# Editing a minibinder against urease accessory protein UreE

The target is urease accessory protein UreE from *Vibrio parahaemolyticus*.

Target sequence: MIRFTQVINSEGRDNFTDRENCLIVCLTMDERTKSRLKVCLNNGDEAGLFLPRGTVLKEGDLLQAETGEIALVEAAEEVVSTAFTDDLLLLAKACYHLGNRHVPLQVELGWCRYLHDHVLDDMVKGLGLGVRVERAKYQPEPGAYGGSISGASHGHHHH

Starting binder sequence: QSYSDYFGPGDEPDAQELLLVVMDMIERNIDSGKMSPEEAADAFRSEYPEEYESFVRRYGGDDPRELMRAAASGKLTNVEELQAMAKALELLSQ

This is the structural model for those sequences.
Amino acid sequence: MIRFTQVINSEGRDNFTDRENCLIVCLTMDERTKSRLKVCLNNGDEAGLFLPRGTVLKEGDLLQAETGEIALVEAAEEVVSTAFTDDLLLLAKACYHLGNRHVPLQVELGWCRYLHDHVLDDMVKGLGLGVRVERAKYQPEPGAYGGSISGASHGHHHH
Amino acid sequence: QSYSDYFGPGDEPDAQELLLVVMDMIERNIDSGKMSPEEAADAFRSEYPEEYESFVRRYGGDDPRELMRAAASGKLTNVEELQAMAKALELLSQ
Repeated sequence: MIRFTQVINSEGRDNFTDRENCLIVCLTMDERTKSRLKVCLNNGDEAGLFLPRGTVLKEGDLLQAETGEIALVEAAEEVVSTAFTDDLLLLAKACYHLGNRHVPLQVELGWCRYLHDHVLDDMVKGLGLGVRVERAKYQPEPGAYGGSISGASHGHHHH
Repeated sequence: QSYSDYFGPGDEPDAQELLLVVMDMIERNIDSGKMSPEEAADAFRSEYPEEYESFVRRYGGDDPRELMRAAASGKLTNVEELQAMAKALELLSQ
């Protein structure tokens, strides 16, 4: 079994030129949070992720195996709800209410996205947004996975 | 490979994570010839007798080679049994 043990850093990623011929691992959002995971490559082979603890993968990351193989991480399409509006304040309110419920949320200009849930859909529609249920890539905001709030503001407290 | 190479203090791995680790340890230690299936089964039984008996009962046999093959093929699905197997393999690999 191929064992991926490293995520190639941004410099190595920017210098990598053979993306057309590398292996591909397609992972859901939940799978991208696991540092130990059995995965299937696009060539049909099984492989294992043995990444440093706390590693969270994103679309476009490159994994390097012990044996030297390179795999590209792709975000799998999942069943999601995409909430949309032309009203910037309304979108901000929806994101606030979803965040208050600890919903992992992808936030973009004019829309946000969460894993499909009919109860959340009804709440969001009730606020006045449109909601489309679809299969799409799901890449929620960093930190949403653990709910952690950085203490950086406290560590950078200026008088 | 030790258990701490895979999981740190405070980690609570699920059955899928533990299964991957058990498969990796079996491949690296038993399939390589560094230890025998008999040694691994004996360590599992000696150190974690309740987990061993639970797995043997569910699998329906205790032949060491078949038991290790079953563990590596995903027949070992219980978190406690998987963790016990991984720790037993770690003890022998020291």

Nothing here has been measured: every structure and outcome is a computed prediction.

## Valine in place of Ile30

With valine in place of Ile30, the binder is predicted to roughly match the starting design in binding UreE. The edit trims one carbon from a hydrophobic side chain in helix 1. Neither version has a reliable placement on the target, and the start remains the best design so far.

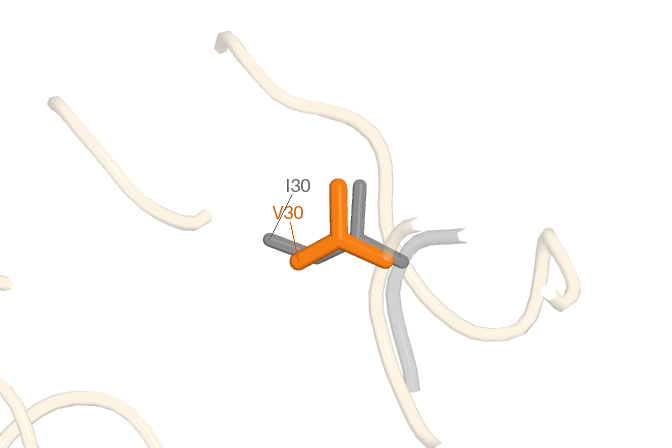
Valine in place of binder Ile30, with the old side chain gray, the new one orange, and no target residue near enough to appear in blue. In every panel, a dashed line is a polar contact in that particular model; the description keeps to bonds found in a majority of the models.

## Tyrosine in place of Asp24

Introducing tyrosine in place of Asp24 impairs predicted binding. A short acid on helix 1 becomes a bulky, neutral ring. Lost charge or added size could be responsible, but there are no dependable contacts to tell us which.

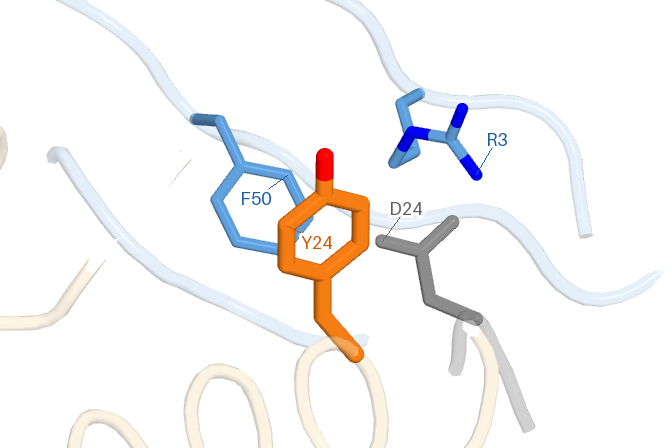
Tyrosine in place of binder Asp24, with target Arg3 and Phe50.

## Tryptophan in place of Glu17, tyrosine in place of Leu20

Following these two edits, the modelled complex is less stable than the starting one. Large aromatics can bury plenty of surface when they find a pocket, but adding these to helix 1 produces no settled binding mode. Both are dropped.

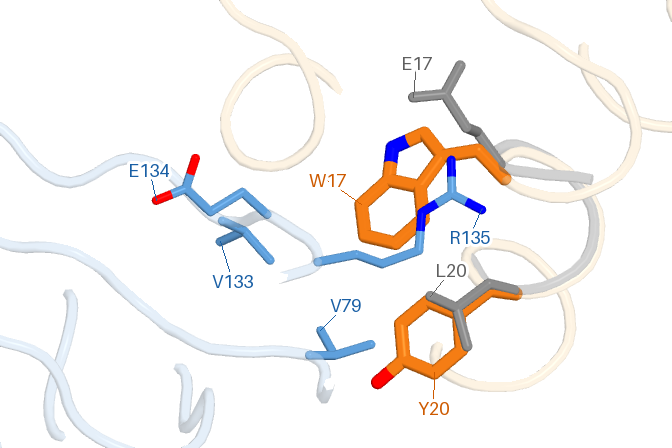
Binder Trp17 and Tyr20, with the old binder overlaid on the new pose, and target Val79, Val133, Glu134 and Arg135.

## Phenylalanine in place of Tyr48, glutamate in place of Lys75

Carrying this pair, the binder is expected to attach about as firmly as the start. These loop edits remove a hydroxyl and reverse a charge. Placement stays uncertain, and neither is kept.

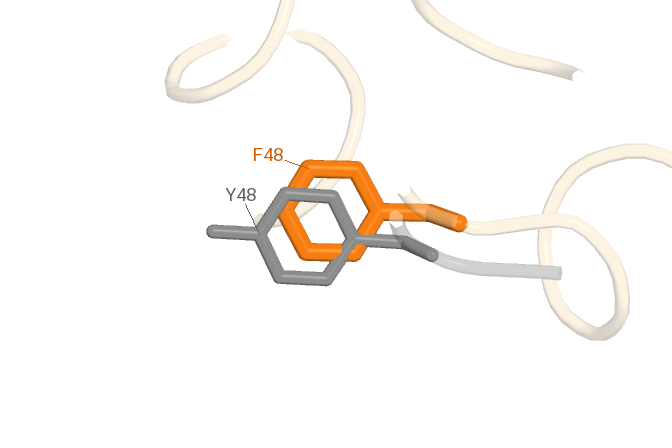
Phenylalanine in place of binder Tyr48, with no target residue close enough to draw.

## Glutamate in place of Asp11, threonine in place of Asp63, serine in place of Thr77, valine in place of Ala84

This design underperforms the start in predicted binding. In the loops, one acid lengthens, another disappears and a threonine loses its methyl, while helix 5 gains a branched side chain. No reliable contacts explain the loss.

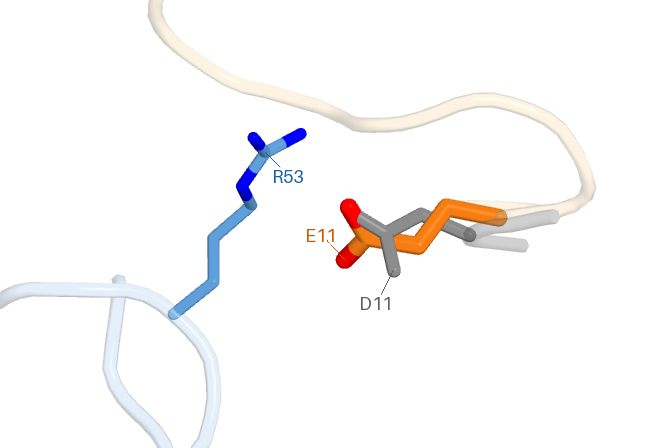
Glutamate in place of binder Asp11, with target Arg53.

## Glutamate in place of Asp24

When introduced into the starting binder, glutamate in place of Asp24 weakens computed binding. The charge is preserved and the side chain grows by one methylene. Since tyrosine also loses here, the position may prefer something short, although the pose is too uncertain to show why.

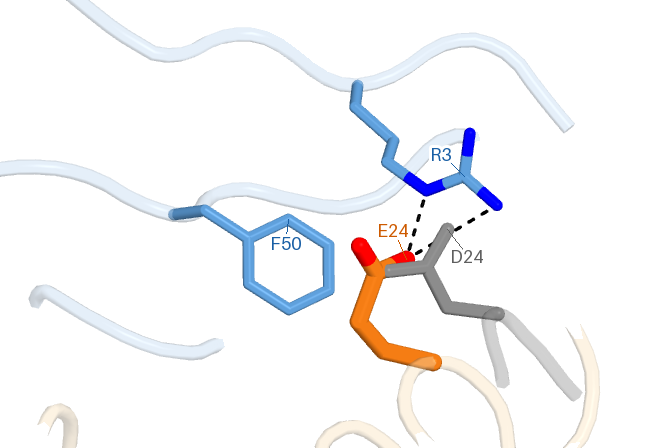
Glutamate in place of binder Asp24, with target Arg3 and Phe50.

## Glutamate in place of Met23, aspartate in place of Arg28

After these edits, the complex is predicted to be less stable. Helix 1 trades a flexible hydrophobe and a positive charge for two acids. The extra negative charge brings no convincing placement, so the start is retained.

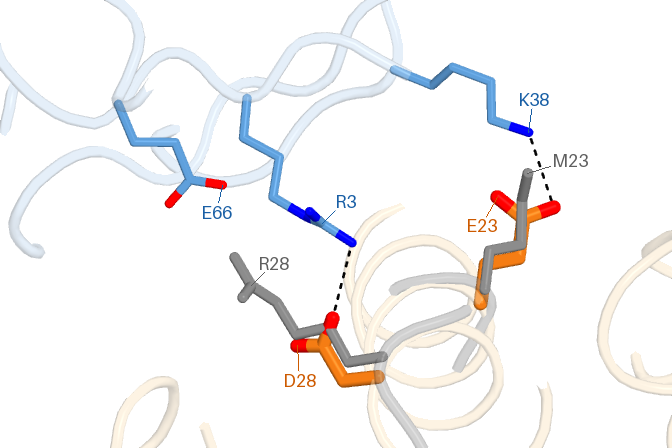
The binder's Glu23 and Asp28 edits, with target Arg3, Lys38 and Glu66.

## Serine in place of Val79

Carrying serine in place of Val79, the binder is expected to hold on with about equal firmness. This helix 5 position becomes smaller and polar, without any dependable contact before or after. The edit is set aside.

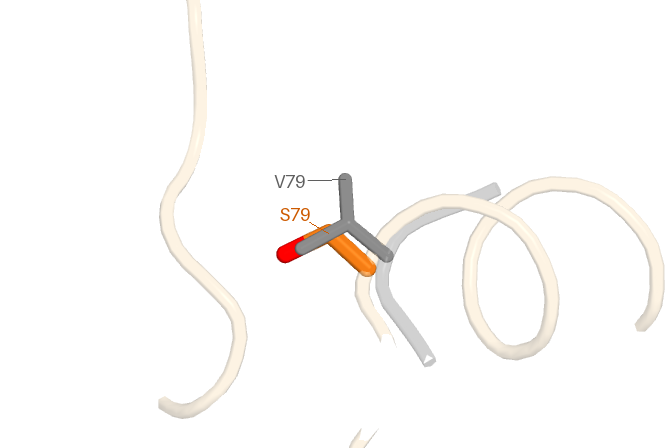
Serine in place of binder Val79, with no target residue within drawing range.

## Phenylalanine in place of Tyr3 and Leu20, lysine in place of Arg45, asparagine in place of Ser93

This combination falls short of the start in modelled binding. The loop, helix 2 and helix 5 edits are fairly conservative, while position 20 on helix 1 again receives a ring. Bulk there may be unwelcome, but the edit is not isolated and the pose remains unresolved.

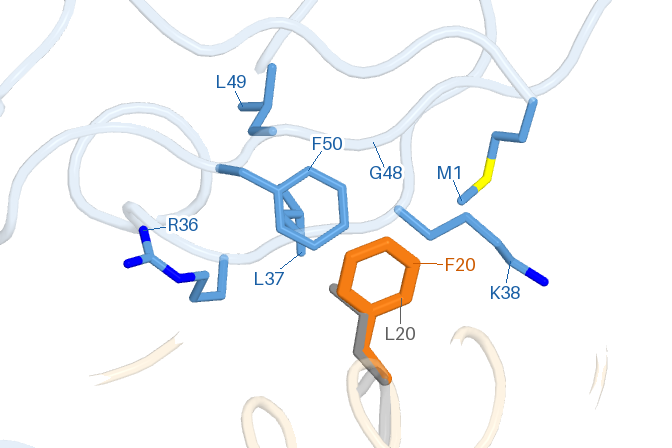
Phenylalanine in place of binder Leu20, with the old binder overlaid on the new pose, and target residues including Arg36, Leu37, Lys38 and Phe50.

## Alanine in place of Leu20, glutamate in place of Ala72

Introduced together, these edits greatly improve predicted binding. The binder now has a credible placement: Ala20 on helix 1 rests against target Arg36, Leu37 and Phe50, and Glu72, in a loop, makes a backbone hydrogen bond to target Lys38.

My reading is that a methyl group lets the helix approach a surface where leucine, tyrosine or phenylalanine would get in the way. Neither edit is tested alone, though, so the credit belongs to the pair. Both carry forward in the best design so far.

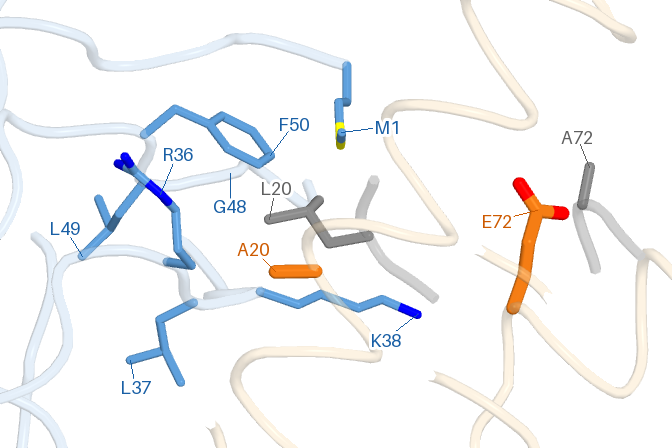
The binder's Ala20 and Glu72 edits, with target residues including Arg36, Leu37, Lys38 and Phe50.

## Alanine in place of Glu17

With alanine in place of Glu17, the modelled complex is far less stable than that of the best design so far. Glu17, about one helical turn from Ala20, lies against target Lys34 and Arg36, and without it the binder loses its defined placement. Alanine probably lacks both the reach and the negative charge that suit these long, basic side chains. Glu17 stays.

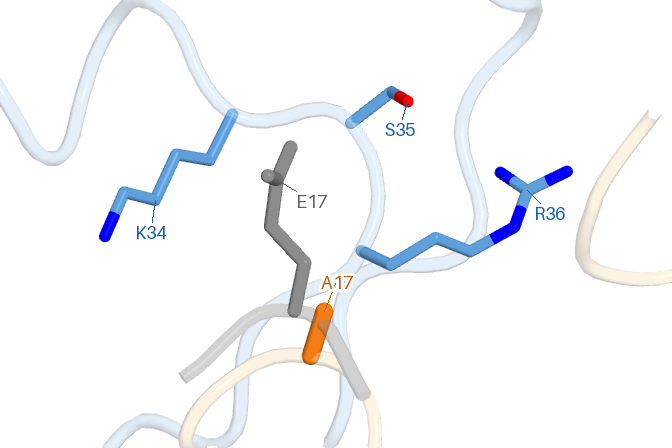
Alanine in place of binder Glu17, with target Lys34, Ser35 and Arg36.

## Serine in place of Leu19

Carrying serine in place of Leu19, the binder is predicted to attach slightly more firmly. Leu19 on helix 1 only grazes target Lys38, and serine makes no lasting target contact. Its neighbour Ala20, however, now packs against that lysine. Removing marginal bulk may let the helix settle a little better. Ser19 joins the best design so far.

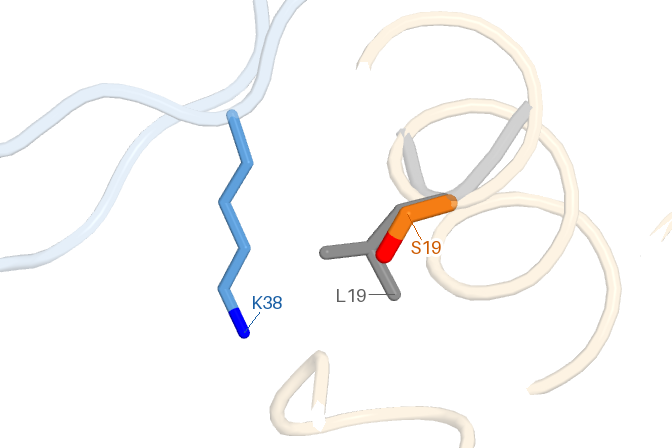
Serine in place of binder Leu19, with target Lys38.

## Alanine in place of Ser2, proline in place of Gly8, glutamate in place of Asp31, serine in place of Asn78

This design outperforms the best design so far in predicted binding. Where the binder's loop residue Gly8 merely brushes target Arg53, Pro8 packs against it. That arginine also gains packing from binder Phe7 and a salt bridge with binder Glu17, while binder Gln16 now meets target Lys34.

Proline offers a nonpolar ring and restricts the backbone, so it may organize the loop around the arginine. Binder positions 2, 31 and 78 have no persistent target contact before or after, which makes proline the likeliest contributor without proving it. All four edits are kept.

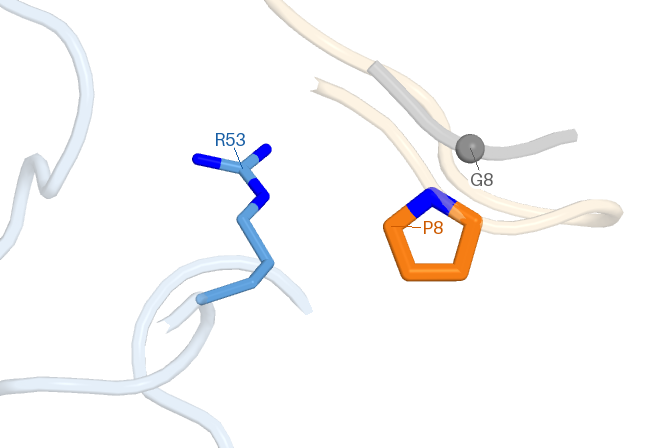
Proline in place of binder Gly8, with target Arg53.

## Glutamine in place of Tyr6, asparagine in place of Asp24

Introducing this pair severely impairs predicted binding. In the best design so far, loop residue Tyr6 makes a backbone hydrogen bond to target Arg36 and leans on target Phe50. Binder Asp24 touches the same ring and forms a salt bridge with target Arg3.

The edited binder has no reliable placement. Glutamine gives up the aromatic surface, and asparagine keeps aspartate's size without its charge. Either loss could matter, and neither edit is kept.

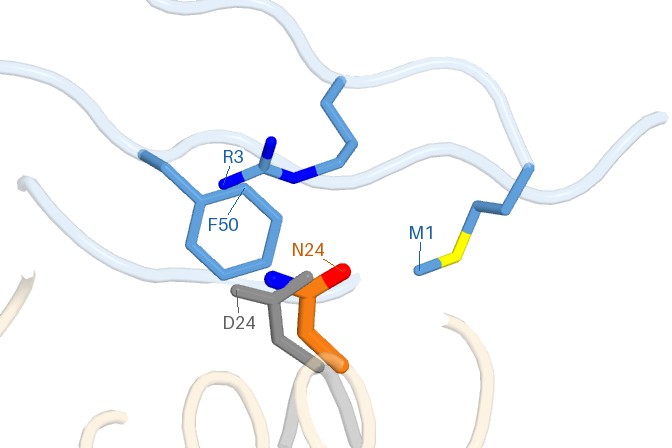
Asparagine in place of binder Asp24, with target Met1, Arg3 and Phe50.

## Glutamine in place of Tyr6, threonine in place of Pro13, methionine in place of Asp24, tyrosine in place of Glu27

Following these edits, the computed complex is much less stable. Beforehand, binder Asp24 and Glu27 both form salt bridges with target Arg3, and Glu27 also packs against target Met1 and hydrogen-bonds to its backbone. The binder's loop residue Pro13 only skims target Arg53.

Afterwards, the pose is uncertain. Removing both acids is a plausible cause, but the Tyr6 ring goes too, so the blame cannot be apportioned. All four edits are discarded.

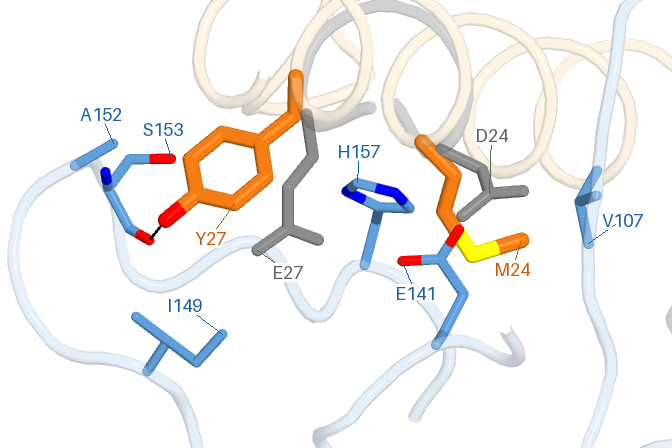
Binder Tyr27 and Met24, with the old binder overlaid on the new pose, and target residues including Val107, Glu141, Ile149 and His157.

## Aspartate in place of Glu17, tyrosine in place of Arg28

Carrying these helix 1 edits, the binder is expected to attach far less firmly. Glu17 lies along target Lys34 and Arg36 and pairs with target Arg53. Binder Arg28 packs against target Arg3, despite their like charges, and forms a salt bridge with target Glu66.

No dependable pose survives the edits. Aspartate may be too short to serve the basic cluster, while tyrosine removes a possible repulsion at the price of a salt bridge. Neither carries forward.

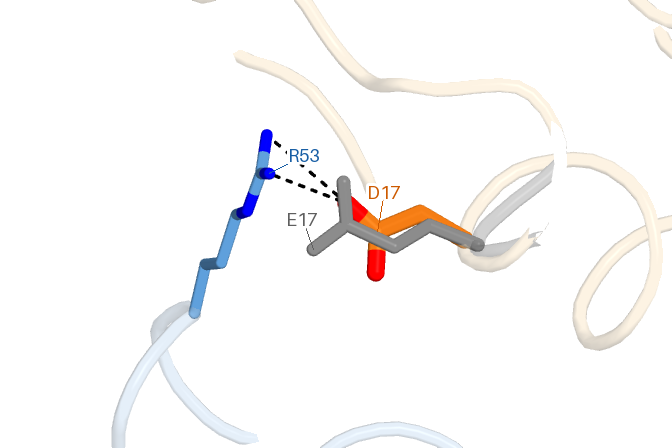
Aspartate in place of binder Glu17, with the old binder overlaid on the new pose, and target Arg53.

## The resulting design and what UreE wants

The best design overall differs from the start by Ala2, Pro8, Ser19, Ala20, Glu31, Glu72 and Ser78. Its predicted binding is far better, and its interface is modelled with moderate confidence.

Final binder sequence: QAYSDYFPPGDEPDAQELSAVVMDMIERNIESGKMSPEEAADAFRSEYPEEYESFVRRYGGDDPRELMRAAESGKLTSVEELQAMAKALELLSQ

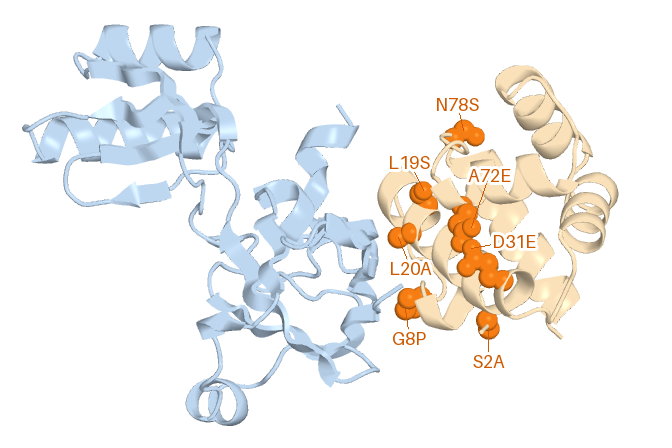
The whole final complex, with the target pale blue, the binder pale orange and side chains that differ from the start as orange spheres.

The predictions favor a binder that meets a largely basic target surface with well-placed acids on helix 1 and the preceding loop. Binder Asp11 and Glu17 pair with target Arg53, binder Asp14 with target Lys34, and binder Asp24 and Glu27 with target Arg3. Binder Arg28 supplies the positive partner for target Glu66. Single edits best support a long acid at position 17 and a short one at 24.

Between these charges, the models favor close packing: a small Ala20 against target Leu37, flanked by binder Gln16 on target Lys34 and Leu37, binder Val21 on target Arg36, and binder Met23 on target Met1 and Lys38. Serine is slightly preferred to leucine at binder position 19. The binder's loop contributes rings, with Tyr6 on target Phe50, and Phe7 and Pro8 on target Arg53.

The predictions argue against trimming binder Glu17 or enlarging Asp24. They also disfavor aromatics at position 20, neutral residues at 24 and 27, and replacing Tyr6, Met23 or Arg28, although those warnings rest on combined edits.